The target is a subunit of the KEOPS complex from Thermococci, or possibly one domain of it: MEVKARVEIVWHYGDDAKARAIAEAIQVDNESMPEELKKSLNVQTRWVDGDVITKVKYSGEIDTLIKALDDIVFSVKIAEDSVEV

The starting binder is an antibody Fv: VH: EVQLVQSGAEVKKPGASVKVSCEASGYTFIRHTINWVRQATGQGPEWMGWMKPHSGWTGYAQKFQGRVTLTGDTSISTAYMELSSLRSEDTAVYYCARTIIYPALSGVGPLDLWGRGTLVTVSS VL: DIVMTQSPSILSASVGDRVTITCRASQTISTYLAWYQQKPAEAPKLLIYKASTLQSGVPSRFSGSGSGTEFTLTISSLQPDDFGIYYCQQYDGSRGNFGQGTKVEIK

Binder residues are marked VH or VL and numbered sequentially along each chain; unmarked residues belong to the target. All structures and binding effects are computed predictions, not measurements.

The site combines a helical stretch from Lys67 to Asp81 with a loop from Val28 to Pro34. On the helix, VH Lys52 forms a salt bridge with Asp71, while VH Tyr102 hydrogen-bonds to it and lies against Phe74, Ser75 and Ile78. VH His54 hydrogen-bonds to Asp70, and VH Trp57 rests on Leu37 and Asp71. VH Leu105 sits among Met33, Leu41, Val43, Ala68 and Ile72. VL faces the loop. Each step makes replacements in the template, the best design so far, and is judged against it.

If histidine in place of VH Arg31 and asparagine in place of VH Pro103 are engineered into this binder, the target is predicted to find it a tighter partner. The histidine keeps the contact with Ile78 but gives up arginine's salt bridge to Asp81. The asparagine, like the proline, only grazes the target, and VH Leu105 loses Leu41. These contacts do not explain the gain. Both replacements enter the template.

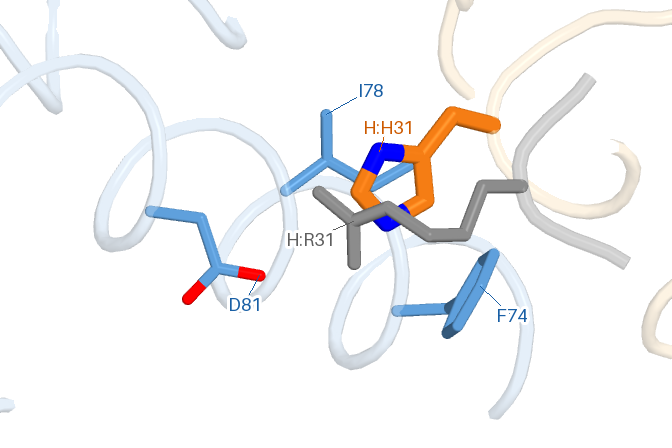
Histidine in place of VH Arg31 near Phe74, Ile78 and Asp81, with the old side chain gray, the new one orange and target residues blue. Here and below, any dashes link polar atoms that lie close in one sampled model; the text follows the consensus of the predictions, so the two can differ.

Leucine in place of VL Tyr32, with threonine in place of VL Ser94, has essentially no predicted effect. Leucine cannot make the hydrogen bond that the tyrosine now makes to Asp29. The threonine, however, reaches Glu35 as well as Pro34, and VL Asp92 gains a hydrogen bond to Ser32. Losses and gains may cancel, and the template stands.

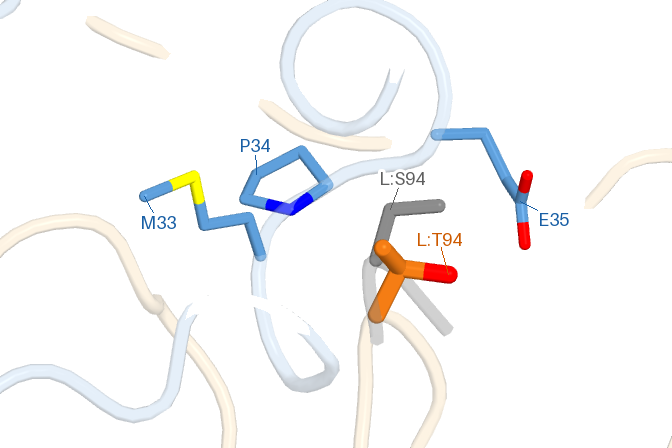
Threonine in place of VL Ser94, with Met33, Pro34 and Glu35.

The next step puts arginine in place of VH Lys52, phenylalanine in place of VH Tyr102, glutamine in place of VL Tyr32 and alanine in place of VL Gly93. Probably, this leaves the binder holding the target far less tightly. Arginine preserves the salt bridge and phenylalanine the packing, but both tyrosine hydroxyls are gone, along with their bonds to Asp71 and Asp29. The alanine merely brushes Lys38. The lost bonds may contribute, though no replacement is tested alone.

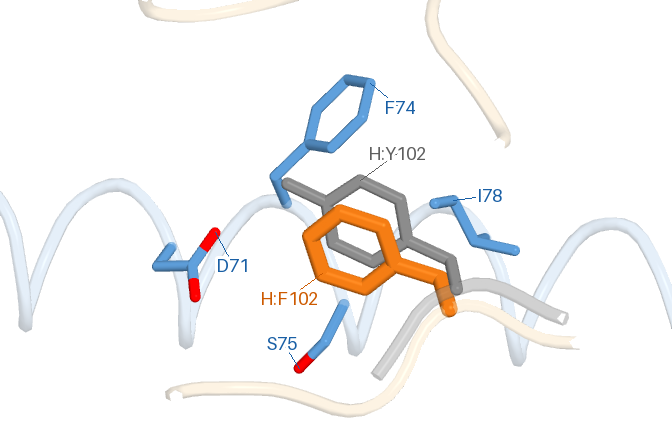
Phenylalanine in place of VH Tyr102, with Asp71, Phe74, Ser75 and Ile78.

With arginine in place of VH Lys52 and methionine in place of VH Tyr102, the target is expected to find the binder a much looser partner. The salt bridge again survives, but the flexible methionine only skims Ile78, where the ring lay along the helix and bonded to Asp71. VH Trp57 also loses Asp71. New contacts from VH Trp50 to Pro34 and VH Leu105 to Asp71 apparently do not compensate.

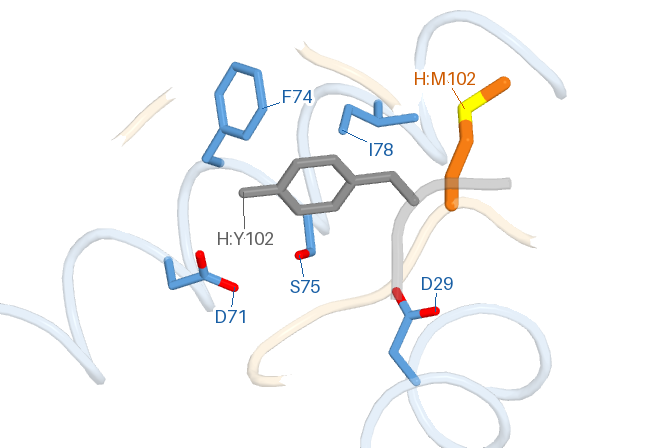
Methionine in place of VH Tyr102, with Asp29, Asp71, Phe74, Ser75 and Ile78.

Leucine in place of both VH Lys52 and VH Tyr102, isoleucine in place of VH Leu105 and serine in place of VL Tyr32 are together computed to be highly unfavorable. The complex cannot be modelled reliably, so the new contacts are unknown. Neither leucine can offer Asp71 a charge or a side-chain hydrogen bond, which is a plausible cause.

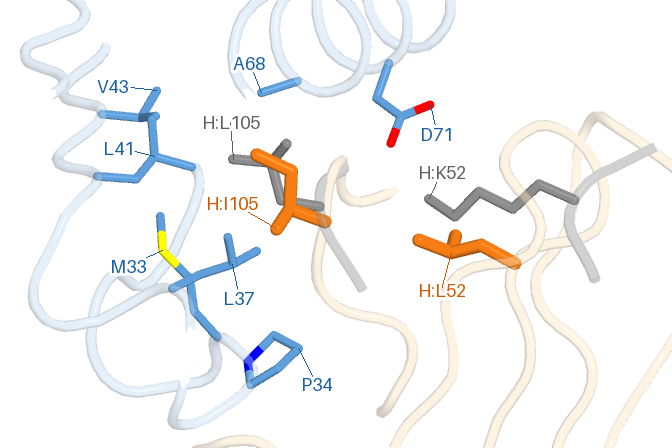
Isoleucine in place of VH Leu105 and leucine in place of VH Lys52, with target residues including Met33, Val43 and Asp71.

Leucine in place of VH Ile30, phenylalanine in place of VL Asp92 and alanine in place of VL Gly96 probably leave the binder gripping the target more tightly. The leucine retains Phe74, and VL position 96 stays clear of the target. The phenylalanine lies against Glu31, which the aspartate scarcely reached. Exchanging a negative charge for a broad ring beside an acidic loop may be what helps. All three are carried forward.

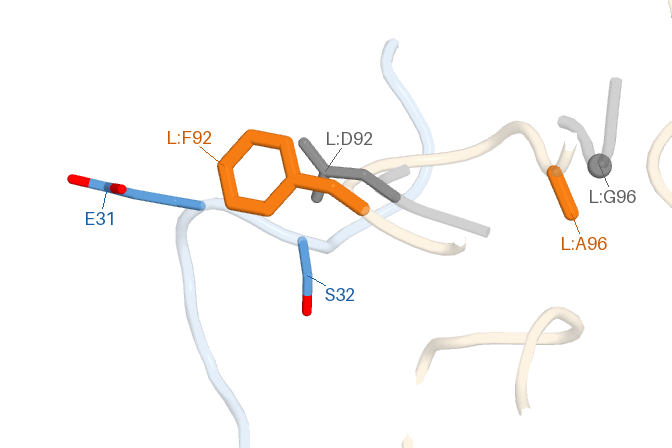
Phenylalanine in place of VL Asp92 and alanine in place of VL Gly96, with Glu31 and Ser32.

If the binder receives leucine in place of VH Ile100, glycine in place of VH Ile101, lysine in place of VL Ser30 and serine in place of VL Arg95, the target is predicted to find it a tighter partner. The lysine forms salt bridges with Asp29 and Glu31, where serine made no lasting contact. VL Ser94 also gains a hydrogen bond to the Glu35 backbone. Charge pairing is the likeliest explanation, although the other three positions, which stay off the target, could affect loop shape. All four join the template.

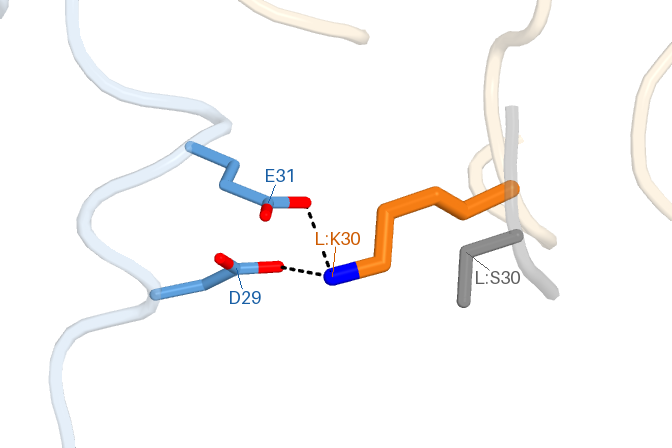
Lysine in place of VL Ser30, with Asp29 and Glu31.

For valine in place of VH Leu30 with asparagine in place of VH Leu105, the prediction is strongly unfavorable. Valine still meets Phe74. Asparagine keeps the backbone hydrogen bond to Asp71 and touches Met33 and Ala68, but loses Val28 and Ile72. A polar amide probably suits this hydrophobic pocket poorly. The bonds from VL Lys30 to Asp29 and VL Ser94 to Glu35 also disappear.

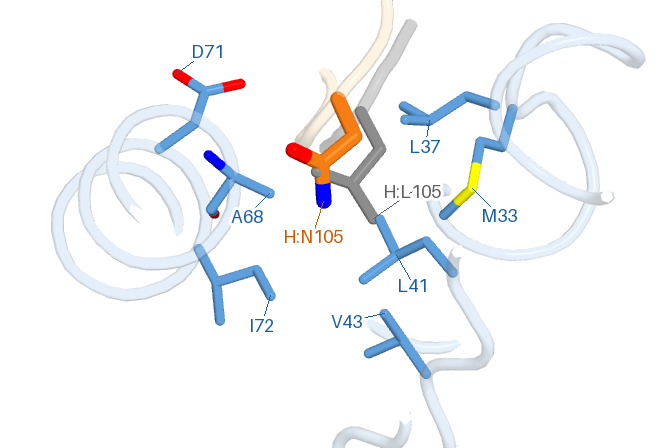
Asparagine in place of VH Leu105, with target residues including Met33, Ala68, Asp71 and Ile72.

Tyrosine in place of VH His31, glutamate in place of VH Trp57 and methionine in place of VL Gly93 probably leave binding much weaker. The tyrosine adds Phe74 and a hydrogen bond to Asp81. The glutamate, however, abandons tryptophan's packing and brings a like charge close to Asp71, where repulsion is likely. The methionine touches Pro34 and Glu35 but lacks the backbone hydrogen bond that glycine makes with Ser32 in the template.

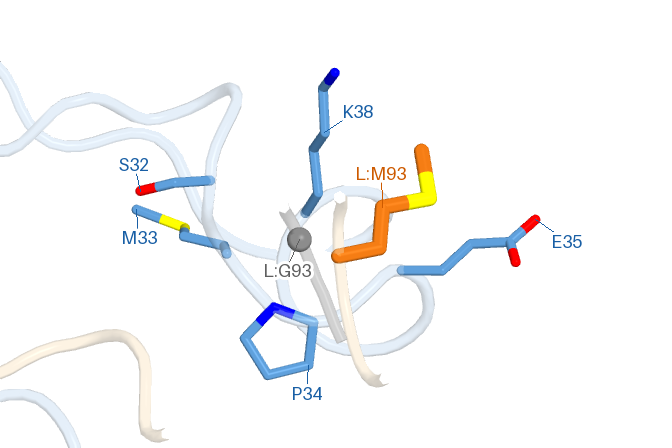
Methionine in place of VL Gly93, with Ser32, Met33, Pro34, Glu35 and Lys38.

Given isoleucine in place of VH His54, glycine in place of VH Trp57, methionine in place of VH Tyr102 and leucine in place of VL Tyr32, the binder is expected to be a far looser partner. No dependable binding arrangement emerges. The replacements remove rings that rested on the target, along with the groups that bonded to Asp70, Asp71 and Asp29, so the damage may be cumulative.

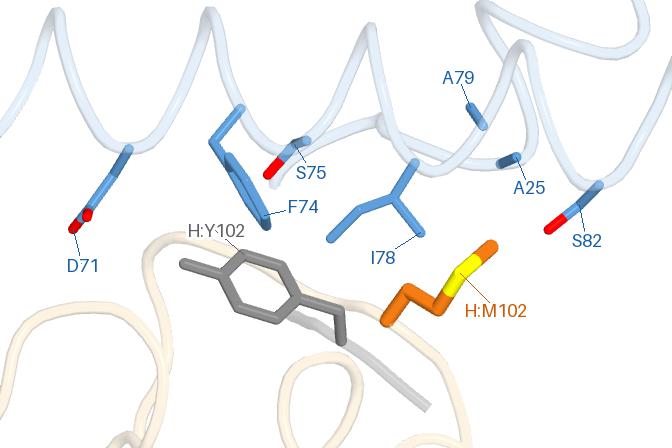
Methionine in place of VH Tyr102, with target residues including Asp71, Phe74, Ser75 and Ile78.

Valine in place of VH His54 and tyrosine in place of VL Ser94 are predicted to be very unfavorable together. Valine still touches Phe74 but cannot bond to Asp70, and VH Leu30 slips off Phe74. The tyrosine keeps Pro34 but loses the bond to the Glu35 backbone. Nonpolar contact seems a poor substitute for these polar links.

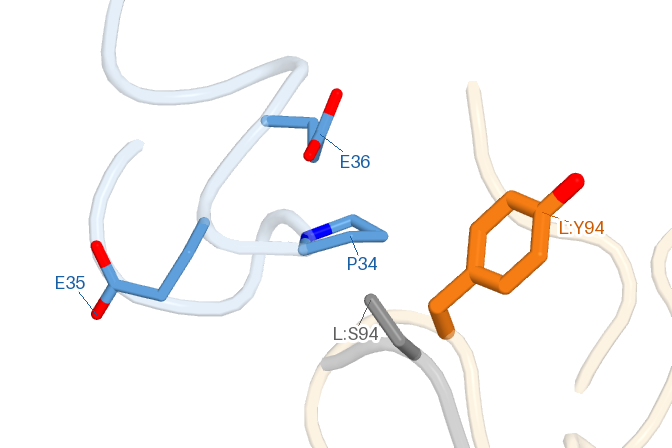
Tyrosine in place of VL Ser94, with Pro34, Glu35 and Glu36.

Another step puts tyrosine in place of VH His31, arginine in place of VH Lys52, and alanine in place of both VH Ser55 and VL Tyr32. Probably, the binder then holds the target far less tightly. The new tyrosine trades Asp81 for Phe74, the arginine adds a hydrogen bond to Ser75, and VH position 55 remains peripheral. VL Ala32 loses hold of Asp29 and Ser32, while VL Phe92 loses Ser32 and VL Ser94 its bond to Glu35. This retreat from the loop may matter, but leucine was tolerated at VL position 32 earlier, and arginine at VH position 52 remains suspect.

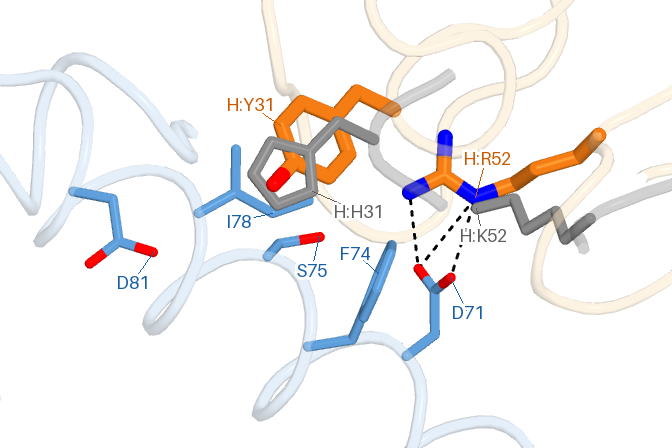
Tyrosine in place of VH His31 and arginine in place of VH Lys52, with Asp71, Phe74, Ser75, Ile78 and Asp81.

If isoleucine in place of VH Lys52, alanine in place of VH Tyr102 and asparagine in place of VH Leu105 are introduced, the target is predicted to find a much looser partner. The modelled placement is too uncertain to give contacts. Presumably Asp71 is deprived of its side-chain partners while the pocket loses its hydrophobic occupant.

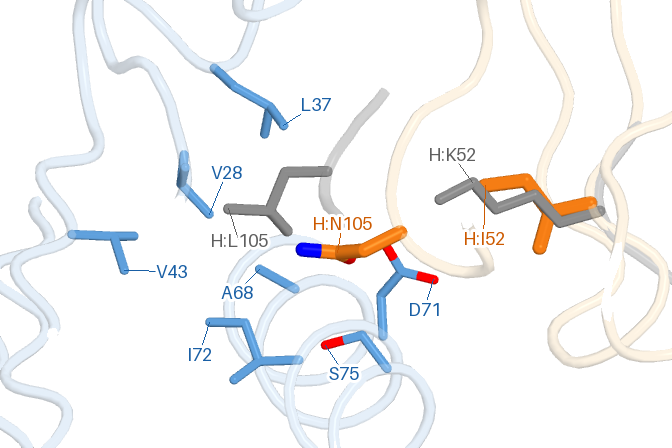
Asparagine in place of VH Leu105 and isoleucine in place of VH Lys52, laid onto the template's pose, with target residues including Val28, Asp71 and Ile72.

Tyrosine in place of both VH His54 and VH Leu105, with phenylalanine in place of VH Tyr102, is computed to be highly unfavorable. VH positions 54 and 102 keep their packing but lose their hydrogen bonds to Asp70 and Asp71. VH Tyr105 reaches Asp29, Asn30, Leu41 and Val43, but gives up Val28, Ala68 and the backbone bond to Asp71. The larger ring may be unable to sit as leucine does.

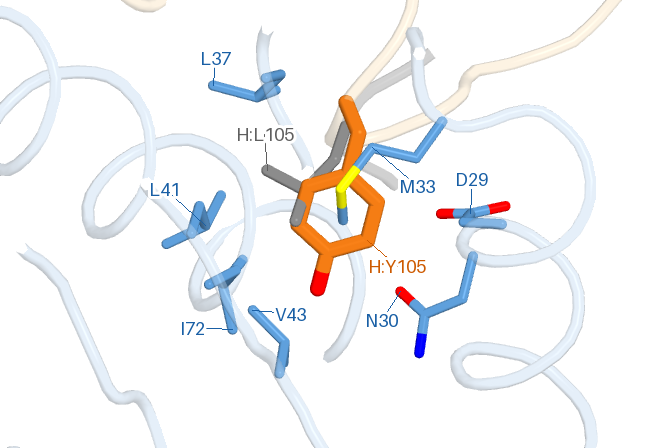
Tyrosine in place of VH Leu105, with target residues including Asp29, Asn30, Met33, Leu41 and Val43.

Serine in place of VH Leu30 and valine in place of VH Tyr102 probably leave the binder holding the target less tightly. Serine hardly reaches Phe74. Valine touches Ser75, Ile78 and Ala79 but loses Phe74 and the bond to Asp71. The decline is milder than with other replacements of this tyrosine, so that bond alone is unlikely to explain the larger ones.

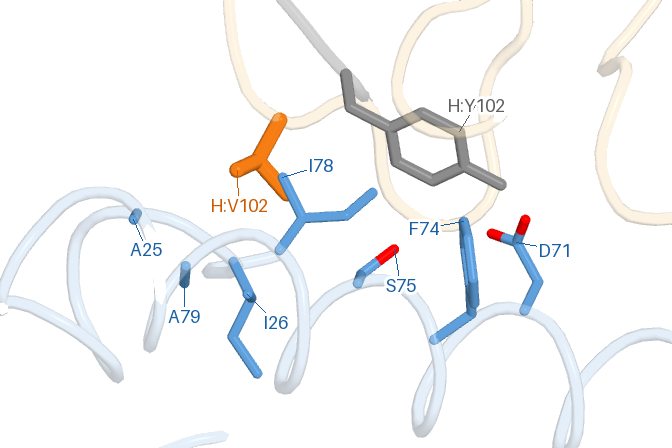
Valine in place of VH Tyr102, with target residues including Asp71, Phe74, Ser75, Ile78 and Ala79.

The best design is the template that acquired VL Lys30, with a confidently modelled interface and far stronger predicted binding than the starting Fv: VH: EVQLVQSGAEVKKPGASVKVSCEASGYTFLHHTINWVRQATGQGPEWMGWMKPHSGWTGYAQKFQGRVTLTGDTSISTAYMELSSLRSEDTAVYYCARTLGYNALSGVGPLDLWGRGTLVTVSS VL: DIVMTQSPSILSASVGDRVTITCRASQTIKTYLAWYQQKPAEAPKLLIYKASTLQSGVPSRFSGSGSGTEFTLTISSLQPDDFGIYYCQQYFGSSANFGQGTKVEIK

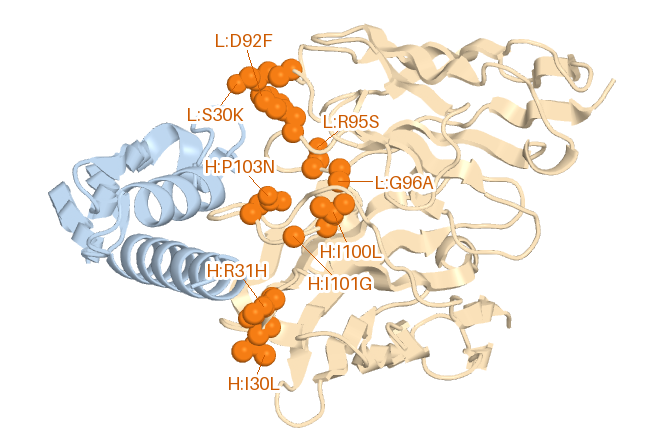
The final complex, with the target pale blue, the binder pale orange and the side chains that differ from the start as orange spheres.

On the target's helix, the predictions favor hydrogen-bonding and positively charged partners for the aspartates: VH Lys52 and VH Tyr102 for Asp71, and VH His54 for Asp70. They favor nonpolar cover for Phe74 from VH Leu30 and VH Tyr102, tryptophan at VH position 57 over Leu37, and leucine at VH position 105 in the pocket of Val28, Met33, Ala68 and Ile72. VH His31 suffices beside Ile78 and Asp81.

At the acidic loop, they favor a positive charge at VL position 30 and an uncharged ring at VL position 92. VL Tyr32, VL Gly93 and VL Ser94 supply hydrogen bonds, though there is some latitude at VL positions 32 and 94.

The changes to avoid are a negative charge near Asp71, a polar or oversized side chain in the pocket, and removal of the polar groups that meet the helix. Even arginine for VH Lys52 appears only in designs predicted to be much weaker. Because replacements always come in groups, each single-position preference remains an inference.